# Substitutions at the interface of an antibody Fv with thioredoxin

The target was a thioredoxin from Eubacteriales, a member of the family of small proteins that reduce disulfides through a pair of cysteines. The site comprised the surface around these cysteines, a neighbouring helix and the adjoining loops, and the binder was an antibody Fv. All structures and effects on binding described here came from computational prediction, and none was measured in a laboratory.

Target sequence: MAKIVSTEEFREEIKNGVTLVDFFATWCGPCKMLAPVLEELATEMEGKAKIIKVDIDESAELADEFRISSVPTMMIFKDGKQEDMMVGFLPKDRIKETLEAHV

Starting Fv sequences: VH: QVQLVQSGAEVKKPGSSVKVSCKASGGTFAFSQISWVRQAPGQGLEYLGWIFPYIDTTKYNEKFKGRVTITADKSTSTAYMELSSLRSEDTAVYYCARNDDDGYSFVPLKYWGQGTMVTVSS VL: DVVMTQSPLSLPVTLGQPASISCRSSQSLGPYSPGFNLYWFQQRPGQSPRRLIYKISIRDSGVPDRFSGSGSGTDFTLKISRVEAEDVGVYYCMQVRRGTFTFGQGTKLEIK

Residues were numbered sequentially along each chain, without an antibody numbering scheme. In the starting model, heavy-chain Trp50 lay against target Trp27, while heavy-chain Phe31, Phe52, Tyr54 and Ile55 covered the target between Gly29 and Met33. Heavy-chain Tyr104 reached target Phe89. Light-chain Tyr32 and Pro34 met the target loop from Arg67 to Ser69, and light-chain Arg98 rested on target Asp57. Each trial was compared with the best design at that point, termed the parent sequence.

## The light-chain loops and CDR-H3

In trial 1, light-chain P31D + R98K was predicted to be beneficial, and both substitutions were carried forward. Light-chain Pro31 had made no persistent contact, whereas the backbone of Asp31 formed a hydrogen bond to target Asp64. Lys98, like the arginine it replaced, lay against target Asp57. Replacing proline frees a backbone NH, which may explain the gain, although neither substitution was tested alone.

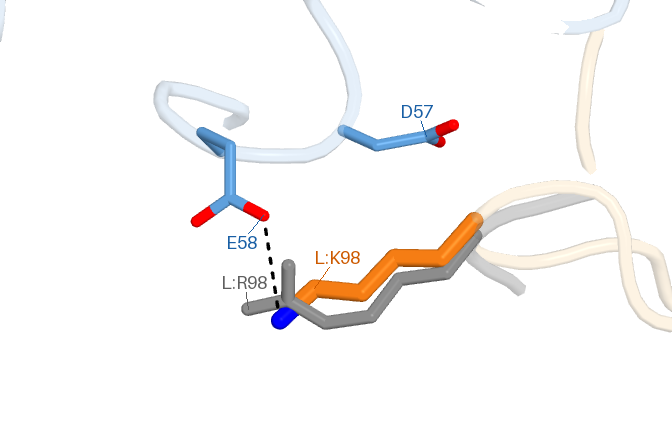
Light-chain R98K beside target Asp57 and Glu58, with the old binder laid onto the new pose (old side chain gray, new side chain orange, target residues blue). These views use one predicted model apiece and draw its polar contacts as dashes; a bond that most other predictions lack is treated as absent in the text.

Trial 2, light-chain Y32W + F36R + R97K, scored far below the parent sequence and was discarded. Light-chain Tyr32 had contacted target Asp64 and Arg67, and light-chain Phe36 had covered target Trp27, Ile56 and Ser69 to Val71; the replaced arginine had no stable partner. The variant could not be placed reliably. A charge on the largely nonpolar patch beneath Phe36 was one plausible cause.

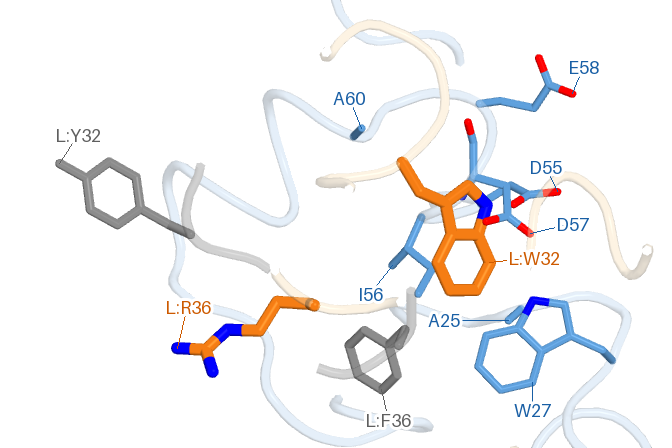
Light-chain Y32W + F36R laid onto the earlier pose, near target Trp27, Ile56, Asp57 and Ala60.

Heavy-chain S105T, in trial 3, was predicted to strengthen binding and was retained. Serine had only grazed target Ser70, whereas threonine packed against both Ser70 and Val71, suggesting that its extra methyl group filled a small gap. Heavy-chain Tyr104 also regained contact with target Phe89, while heavy-chain Phe106 lost contact with target Pro30.

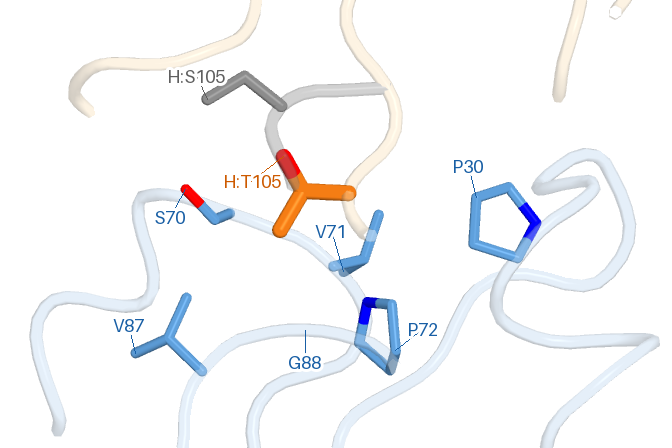
Heavy-chain S105T with target Ser70, Val71 and Pro72.

Trial 4 combined heavy-chain F52L + T105F with light-chain Y32N and was predicted to be strongly deleterious, so the parent sequence stood. Heavy-chain Phe52 had covered target Gly29 and Met33, heavy-chain Thr105 had met target Ser70 and Val71, and light-chain Tyr32 had touched target Ala60. No dependable arrangement emerged for the variant. Phenylalanine may have been too large for the threonine site, or leucine too small to replace the aromatic ring.

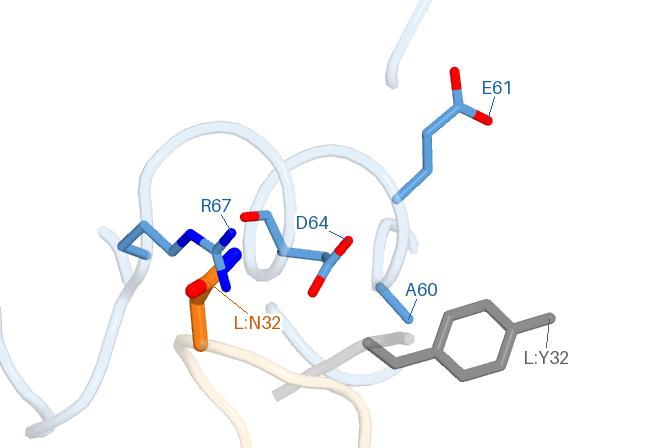
Light-chain Y32N superposed on the earlier pose, with target Ala60, Glu61, Asp64 and Arg67.

On its own, in trial 5, light-chain Y32N was predicted to be neutral and was not adopted. Packing against target Ala60 gave way to marginal contact with Asp64 and Arg67. The ring thus seemed dispensable in this background, which pointed to the heavy-chain substitutions as the likelier source of the preceding loss.

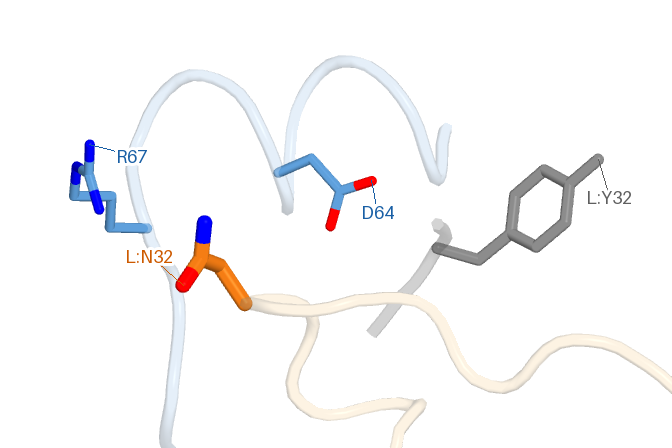
Light-chain Y32N near target Asp64 and Arg67, with the old binder laid onto the new pose.

## Around target Trp27 and Ile68

Light-chain G35N + F36I scored far above the parent sequence in trial 6 and replaced it. Asn35 brushed target Ile68 as well as Ser69, which glycine had also grazed. Phe36 had contacted target Ile56, Ile68 and Ser69; Ile36 gave up Ile68 but added Trp27, Ser70 and Val71. A branched aliphatic side chain may have fitted this patch better, though the substitutions were not separated. Elsewhere, heavy-chain Gln33 gained a hydrogen bond to the target Trp27 backbone, and light-chain Tyr32 settled against target Ala63 and Arg67. Heavy-chain Tyr54 and Thr105 lost contact with target Met33 and Ser70, respectively.

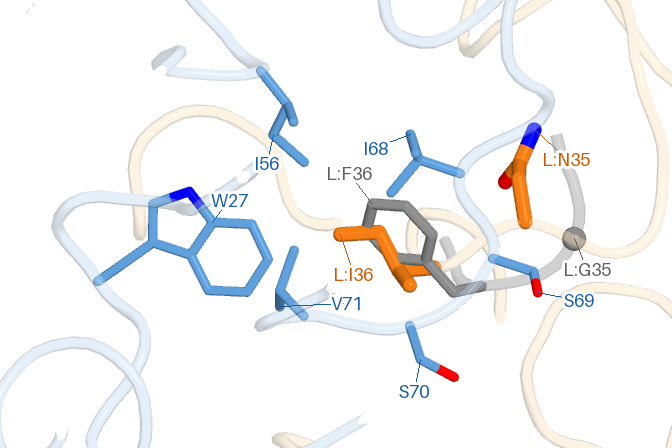
Light-chain G35N + F36I with target Trp27, Ile56 and Ile68 to Val71.

In trial 7, light-chain Y32F + V96I was predicted to weaken binding greatly and was set aside. Tyr32 had packed against target Ala63, Asp64, Arg67 and Ile68, with its hydroxyl bonded to the Ile68 backbone. Phe32 engaged only target Asp64, through packing and a hydrogen bond from its own backbone. Light-chain position 96 remained against target Trp27, so the more visible disruption lay at position 32.

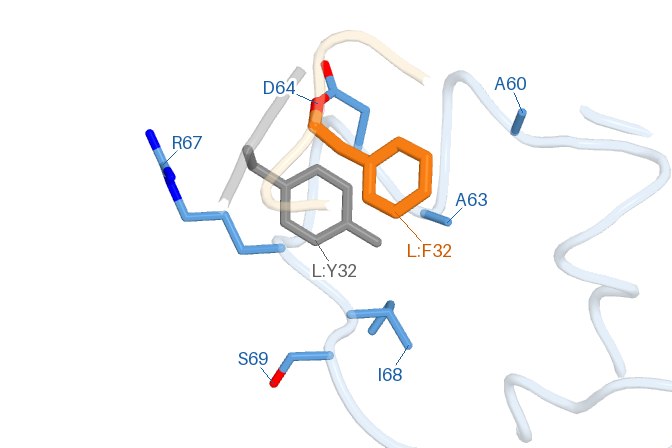
Light-chain Y32F among target Ala63, Asp64, Arg67 and Ile68.

Trial 8 joined heavy-chain I55Y to light-chain Y32F + V96I and scored far below the parent sequence, which was kept. Heavy-chain Ile55 had rested on target Lys32, but the modelled complex was too uncertain to show what became of this or the light-chain contacts. Because the light-chain pair was already unfavorable, little could be inferred about I55Y.

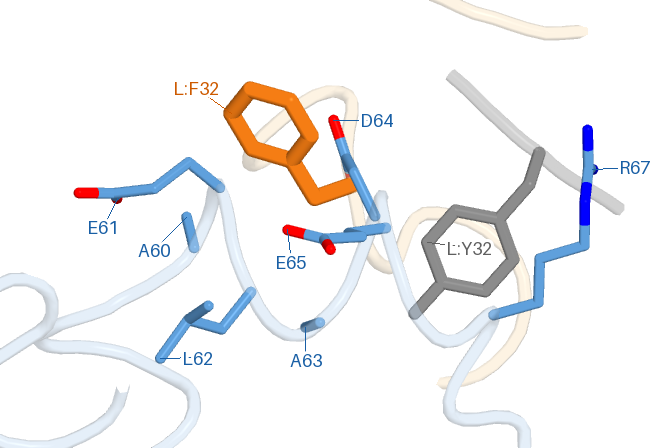
Light-chain Y32F laid onto the earlier pose, beside target Ala60 to Glu65 and Arg67.

Trial 9 isolated light-chain Y32F, which was predicted to be strongly deleterious and was rejected. The ring lay against target Asp64, Arg67, Ile68 and Ser69, but the Ala63 contact and the hydrogen bond to the Ile68 backbone were gone. Light-chain Ile36 also lost target Ile56. The hydroxyl probably helped to position the loop in this background. That bond had been absent from the parent sequence of trial 5, which could explain why asparagine was tolerated there.

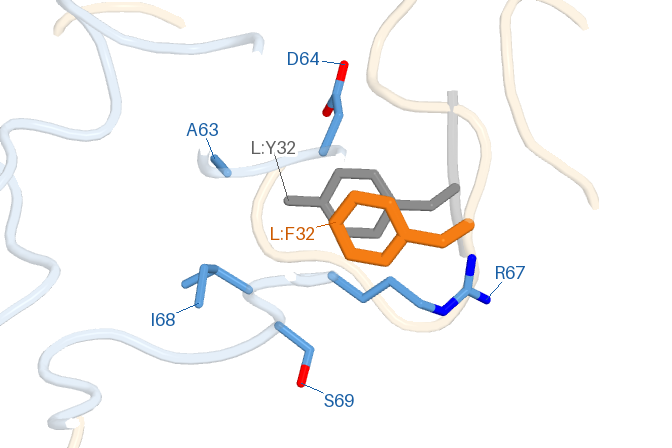
Light-chain Y32F with target Asp64, Arg67, Ile68 and Ser69.

A large loss of binding was predicted for heavy-chain Q33L + light-chain K98Y in trial 10, and neither was kept. Leucine could not reproduce the glutamine's hydrogen bond to the target Trp27 backbone and scarcely reached that residue. Tyr98 preserved the contacts with target Asp57 and added a bond to its backbone, but forfeited the lysine's salt bridge to target Glu58. Light-chain Tyr32 also parted from target Ala63 and Ile68. Any of these losses could have contributed.

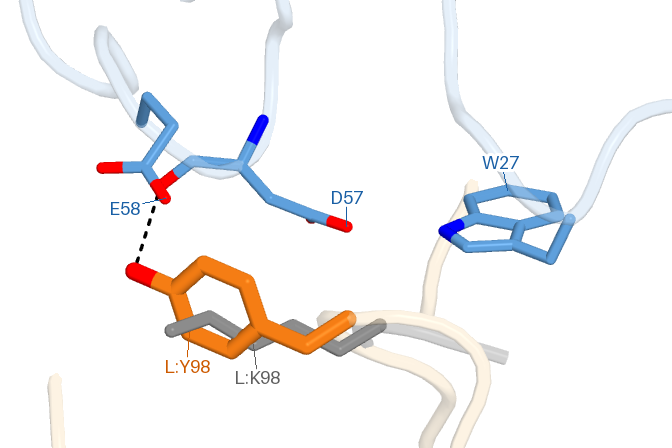
Light-chain K98Y beside target Trp27, Asp57 and Glu58.

## The centre and margins of the site

Trial 11, heavy-chain F106Y with light-chain S33L + P34A, was predicted to be beneficial and became the parent sequence. Heavy-chain Tyr106 kept the packing against target Trp27 and Cys28 and the backbone pairing with Val71, but no longer met Pro30. Light-chain Ser33 had lacked a stable contact, whereas Leu33 lay among target Ile56, Ala60, Ala63, Asp64 and Ile68, with its backbone bonded to Asp64 and to the Ile68 backbone. Light-chain Ala34 lost the proline's slight contact with target Ser69, and light-chain Tyr32 exchanged its bond to target Ile68 for one from its backbone to Asp64. Burial of the leucine was an attractive explanation, but this trial could not apportion the gain.

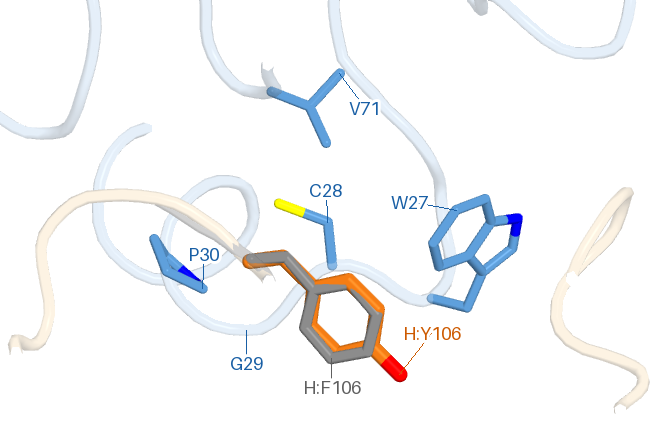
Heavy-chain F106Y with target Trp27 to Pro30 and Val71.

Heavy-chain T28I + I55Y with light-chain Y32F scored far below the parent sequence in trial 12 and was dropped. Heavy-chain position 28 made no lasting contact in either form, and position 55 stayed on target Lys32. Light-chain Phe32 still lay against target Arg67 but lacked the tyrosine's hydrogen bonds to Arg67 and Asp64. Light-chain Asp31 and Leu33 also lost interactions with target Asp64, suggesting a less well seated CDR-L1.

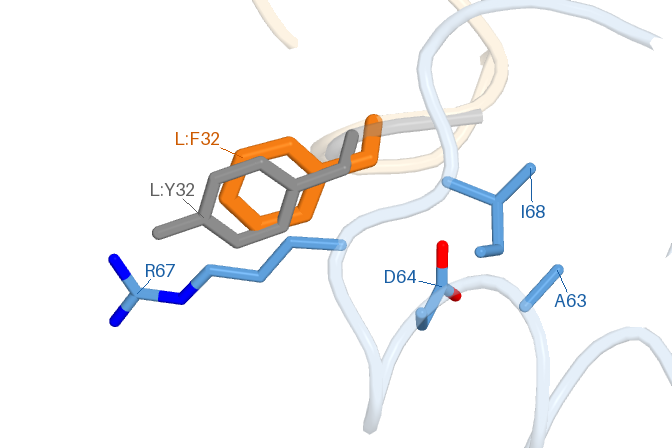
Light-chain Y32F near target Ala63, Asp64, Arg67 and Ile68.

In trial 13, heavy-chain Y104I with light-chain K55L + K98H was predicted to weaken binding markedly and was not retained. Heavy-chain Ile104 preserved the backbone pairing with target Phe89 but lost the tyrosine's packing on Gly88 and its bond to the Val87 backbone. Light-chain Leu55 could not replace the lysine's hydrogen bond to target Ser70, and light-chain His98 touched target Asp57 without the former backbone bond. Light-chain Leu33 also withdrew from target Ile68. With polar contacts lost at every substituted position, no single cause could be assigned.

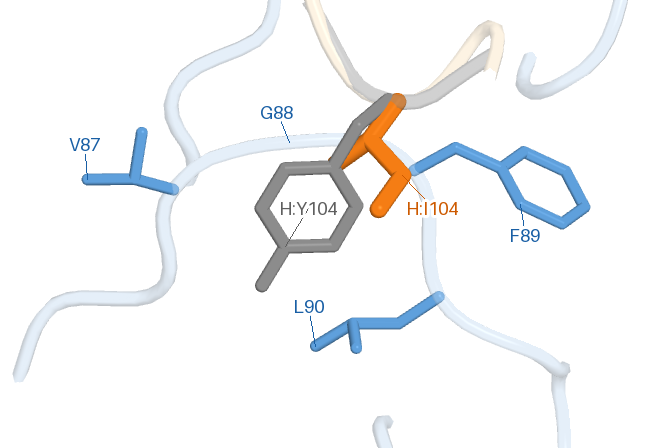
Heavy-chain Y104I alongside target Val87, Gly88, Phe89 and Leu90.

Heavy-chain I55Y alone, in trial 14, was predicted to be strongly deleterious and was discarded. Local contacts did not explain this, since tyrosine maintained the packing against target Lys32 and added a hydrogen bond to its backbone. Farther away, heavy-chain Thr105 lost target Val71, and light-chain Asp31 lost its bond to target Asp64. The larger side chain may have shifted the Fv as a whole.

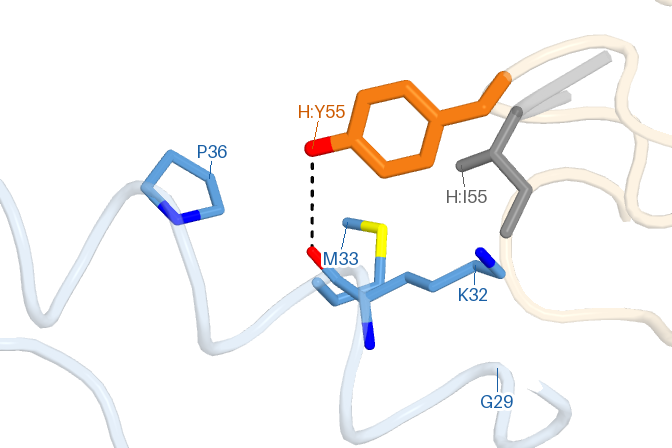
Heavy-chain I55Y with target Gly29, Lys32, Met33 and Pro36.

## CDR-L1 and the surface from target Ile56 to Ile68

Light-chain N37K scored above the parent sequence in trial 15 and was carried forward. Asparagine had made no consistent contact, while lysine just reached target Asp57. Attraction to this acidic region may have helped, but the contacts offered little further explanation: heavy-chain Thr105 lost target Val71, light-chain Ile36 lost target Ile56, and light-chain Arg97 lost a bond to the target Asp57 backbone.

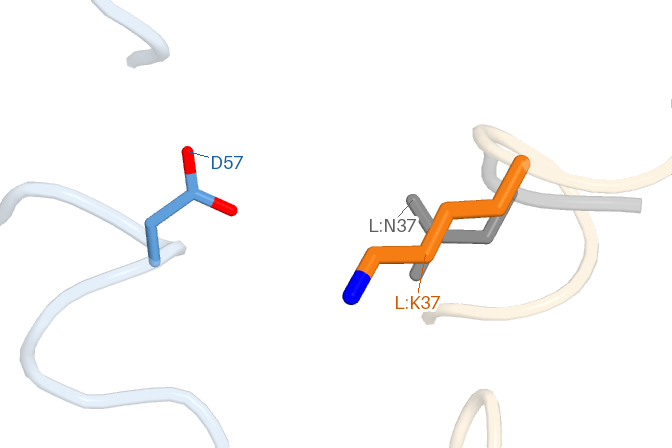
Light-chain N37K and target Asp57.

For light-chain L33K, in trial 16, the prediction was much weaker binding, and leucine was kept. Lysine formed a salt bridge with target Asp57 but abandoned the packing against Ile56, Ala60, Ala63, Asp64 and Ile68, together with the backbone hydrogen bonds. This single substitution supported the inference that the patch favored a hydrophobic occupant, for which a nearby ion pair was poor compensation.

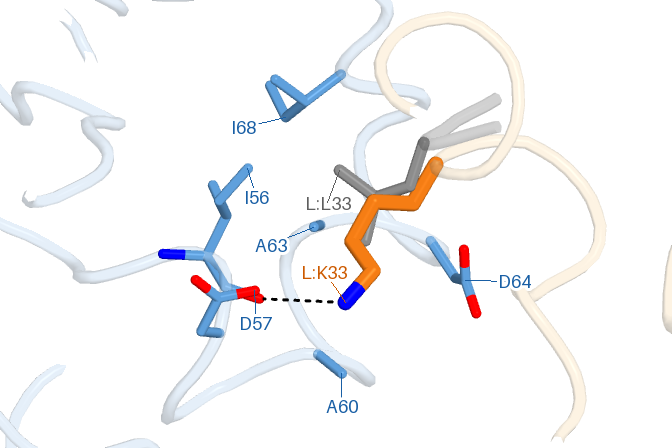
Light-chain L33K with target Ile56, Asp57, Ala60, Ala63, Asp64 and Ile68.

Trial 17, heavy-chain Y106F + light-chain Y32N, scored below the parent sequence and was not adopted. Both positions kept their contacts, the former with target Trp27, Cys28 and Val71 and the latter with target Asp64 and Arg67. However, light-chain Leu33 lost its packing against target Asp64 and Ile68 and its backbone pairing with Ile68. One or both tyrosines may therefore have supported the leucine indirectly.

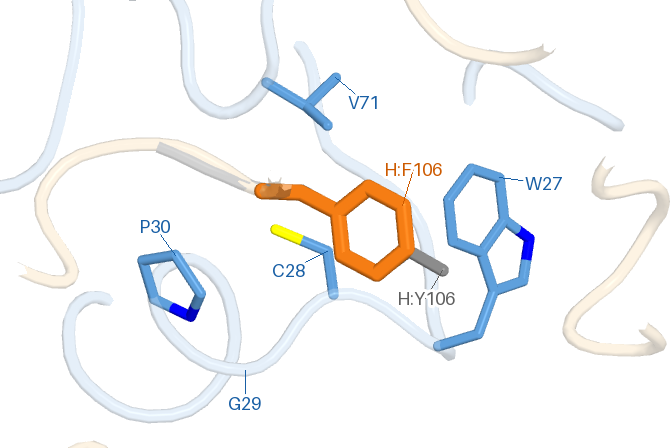
Heavy-chain Y106F beside target Trp27, Cys28, Pro30 and Val71.

## The interface as a whole

The best design was that of trial 15, which scored far above the starting Fv and had a confidently predicted interface. It carried heavy-chain S105T + F106Y and light-chain P31D + S33L + P34A + G35N + F36I + N37K + R98K.

Final Fv sequences: VH: QVQLVQSGAEVKKPGSSVKVSCKASGGTFAFSQISWVRQAPGQGLEYLGWIFPYIDTTKYNEKFKGRVTITADKSTSTAYMELSSLRSEDTAVYYCARNDDDGYTYVPLKYWGQGTMVTVSS VL: DVVMTQSPLSLPVTLGQPASISCRSSQSLGDYLANIKLYWFQQRPGQSPRRLIYKISIRDSGVPDRFSGSGSGTDFTLKISRVEAEDVGVYYCMQVRKGTFTFGQGTKLEIK

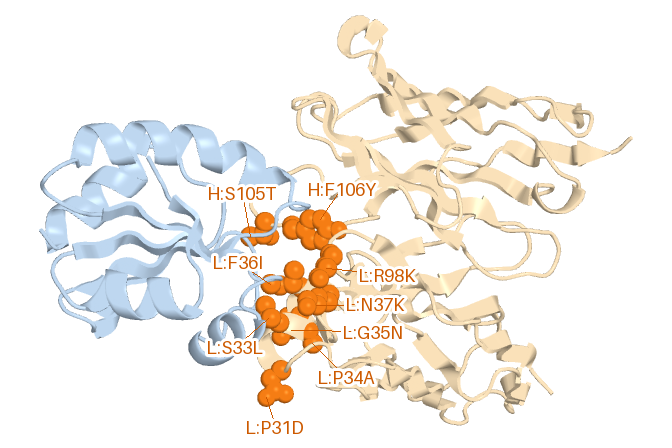
The final complex, with the target pale blue, the binder pale orange and side chains that differ from the start shown as orange spheres.

Overall, the predictions favored nonpolar packing framed by backbone hydrogen bonds. In the light chain, this meant aliphatic side chains at position 33, between target Ile56 and Ile68, and at position 36, against target Trp27 and Val71. Tyrosine was preferred at light-chain position 32 beside target Arg67, with the backbones of positions 31 to 33 available to target Asp64. The best design also had light-chain lysines at positions 37 and 98 near target Asp57, and at position 55 beside target Ser70, although only the first was tested alone.

In the heavy chain, the favored design placed a small branched residue at position 105 and aromatic residues at positions 104 and 106, whose backbones paired with target Phe89 and Val71. Heavy-chain Phe31, Trp50, Phe52 and Ile55 covered the target from Trp27 to Met33. The predictions argued most clearly against lysine at light-chain position 33, phenylalanine at light-chain position 32 and tyrosine at heavy-chain position 55. Less certainly, because the evidence came from combined substitutions, they disfavored a charge at light-chain position 36, a bulky ring at heavy-chain position 105, and nonpolar replacements for side chains that formed hydrogen bonds with the target.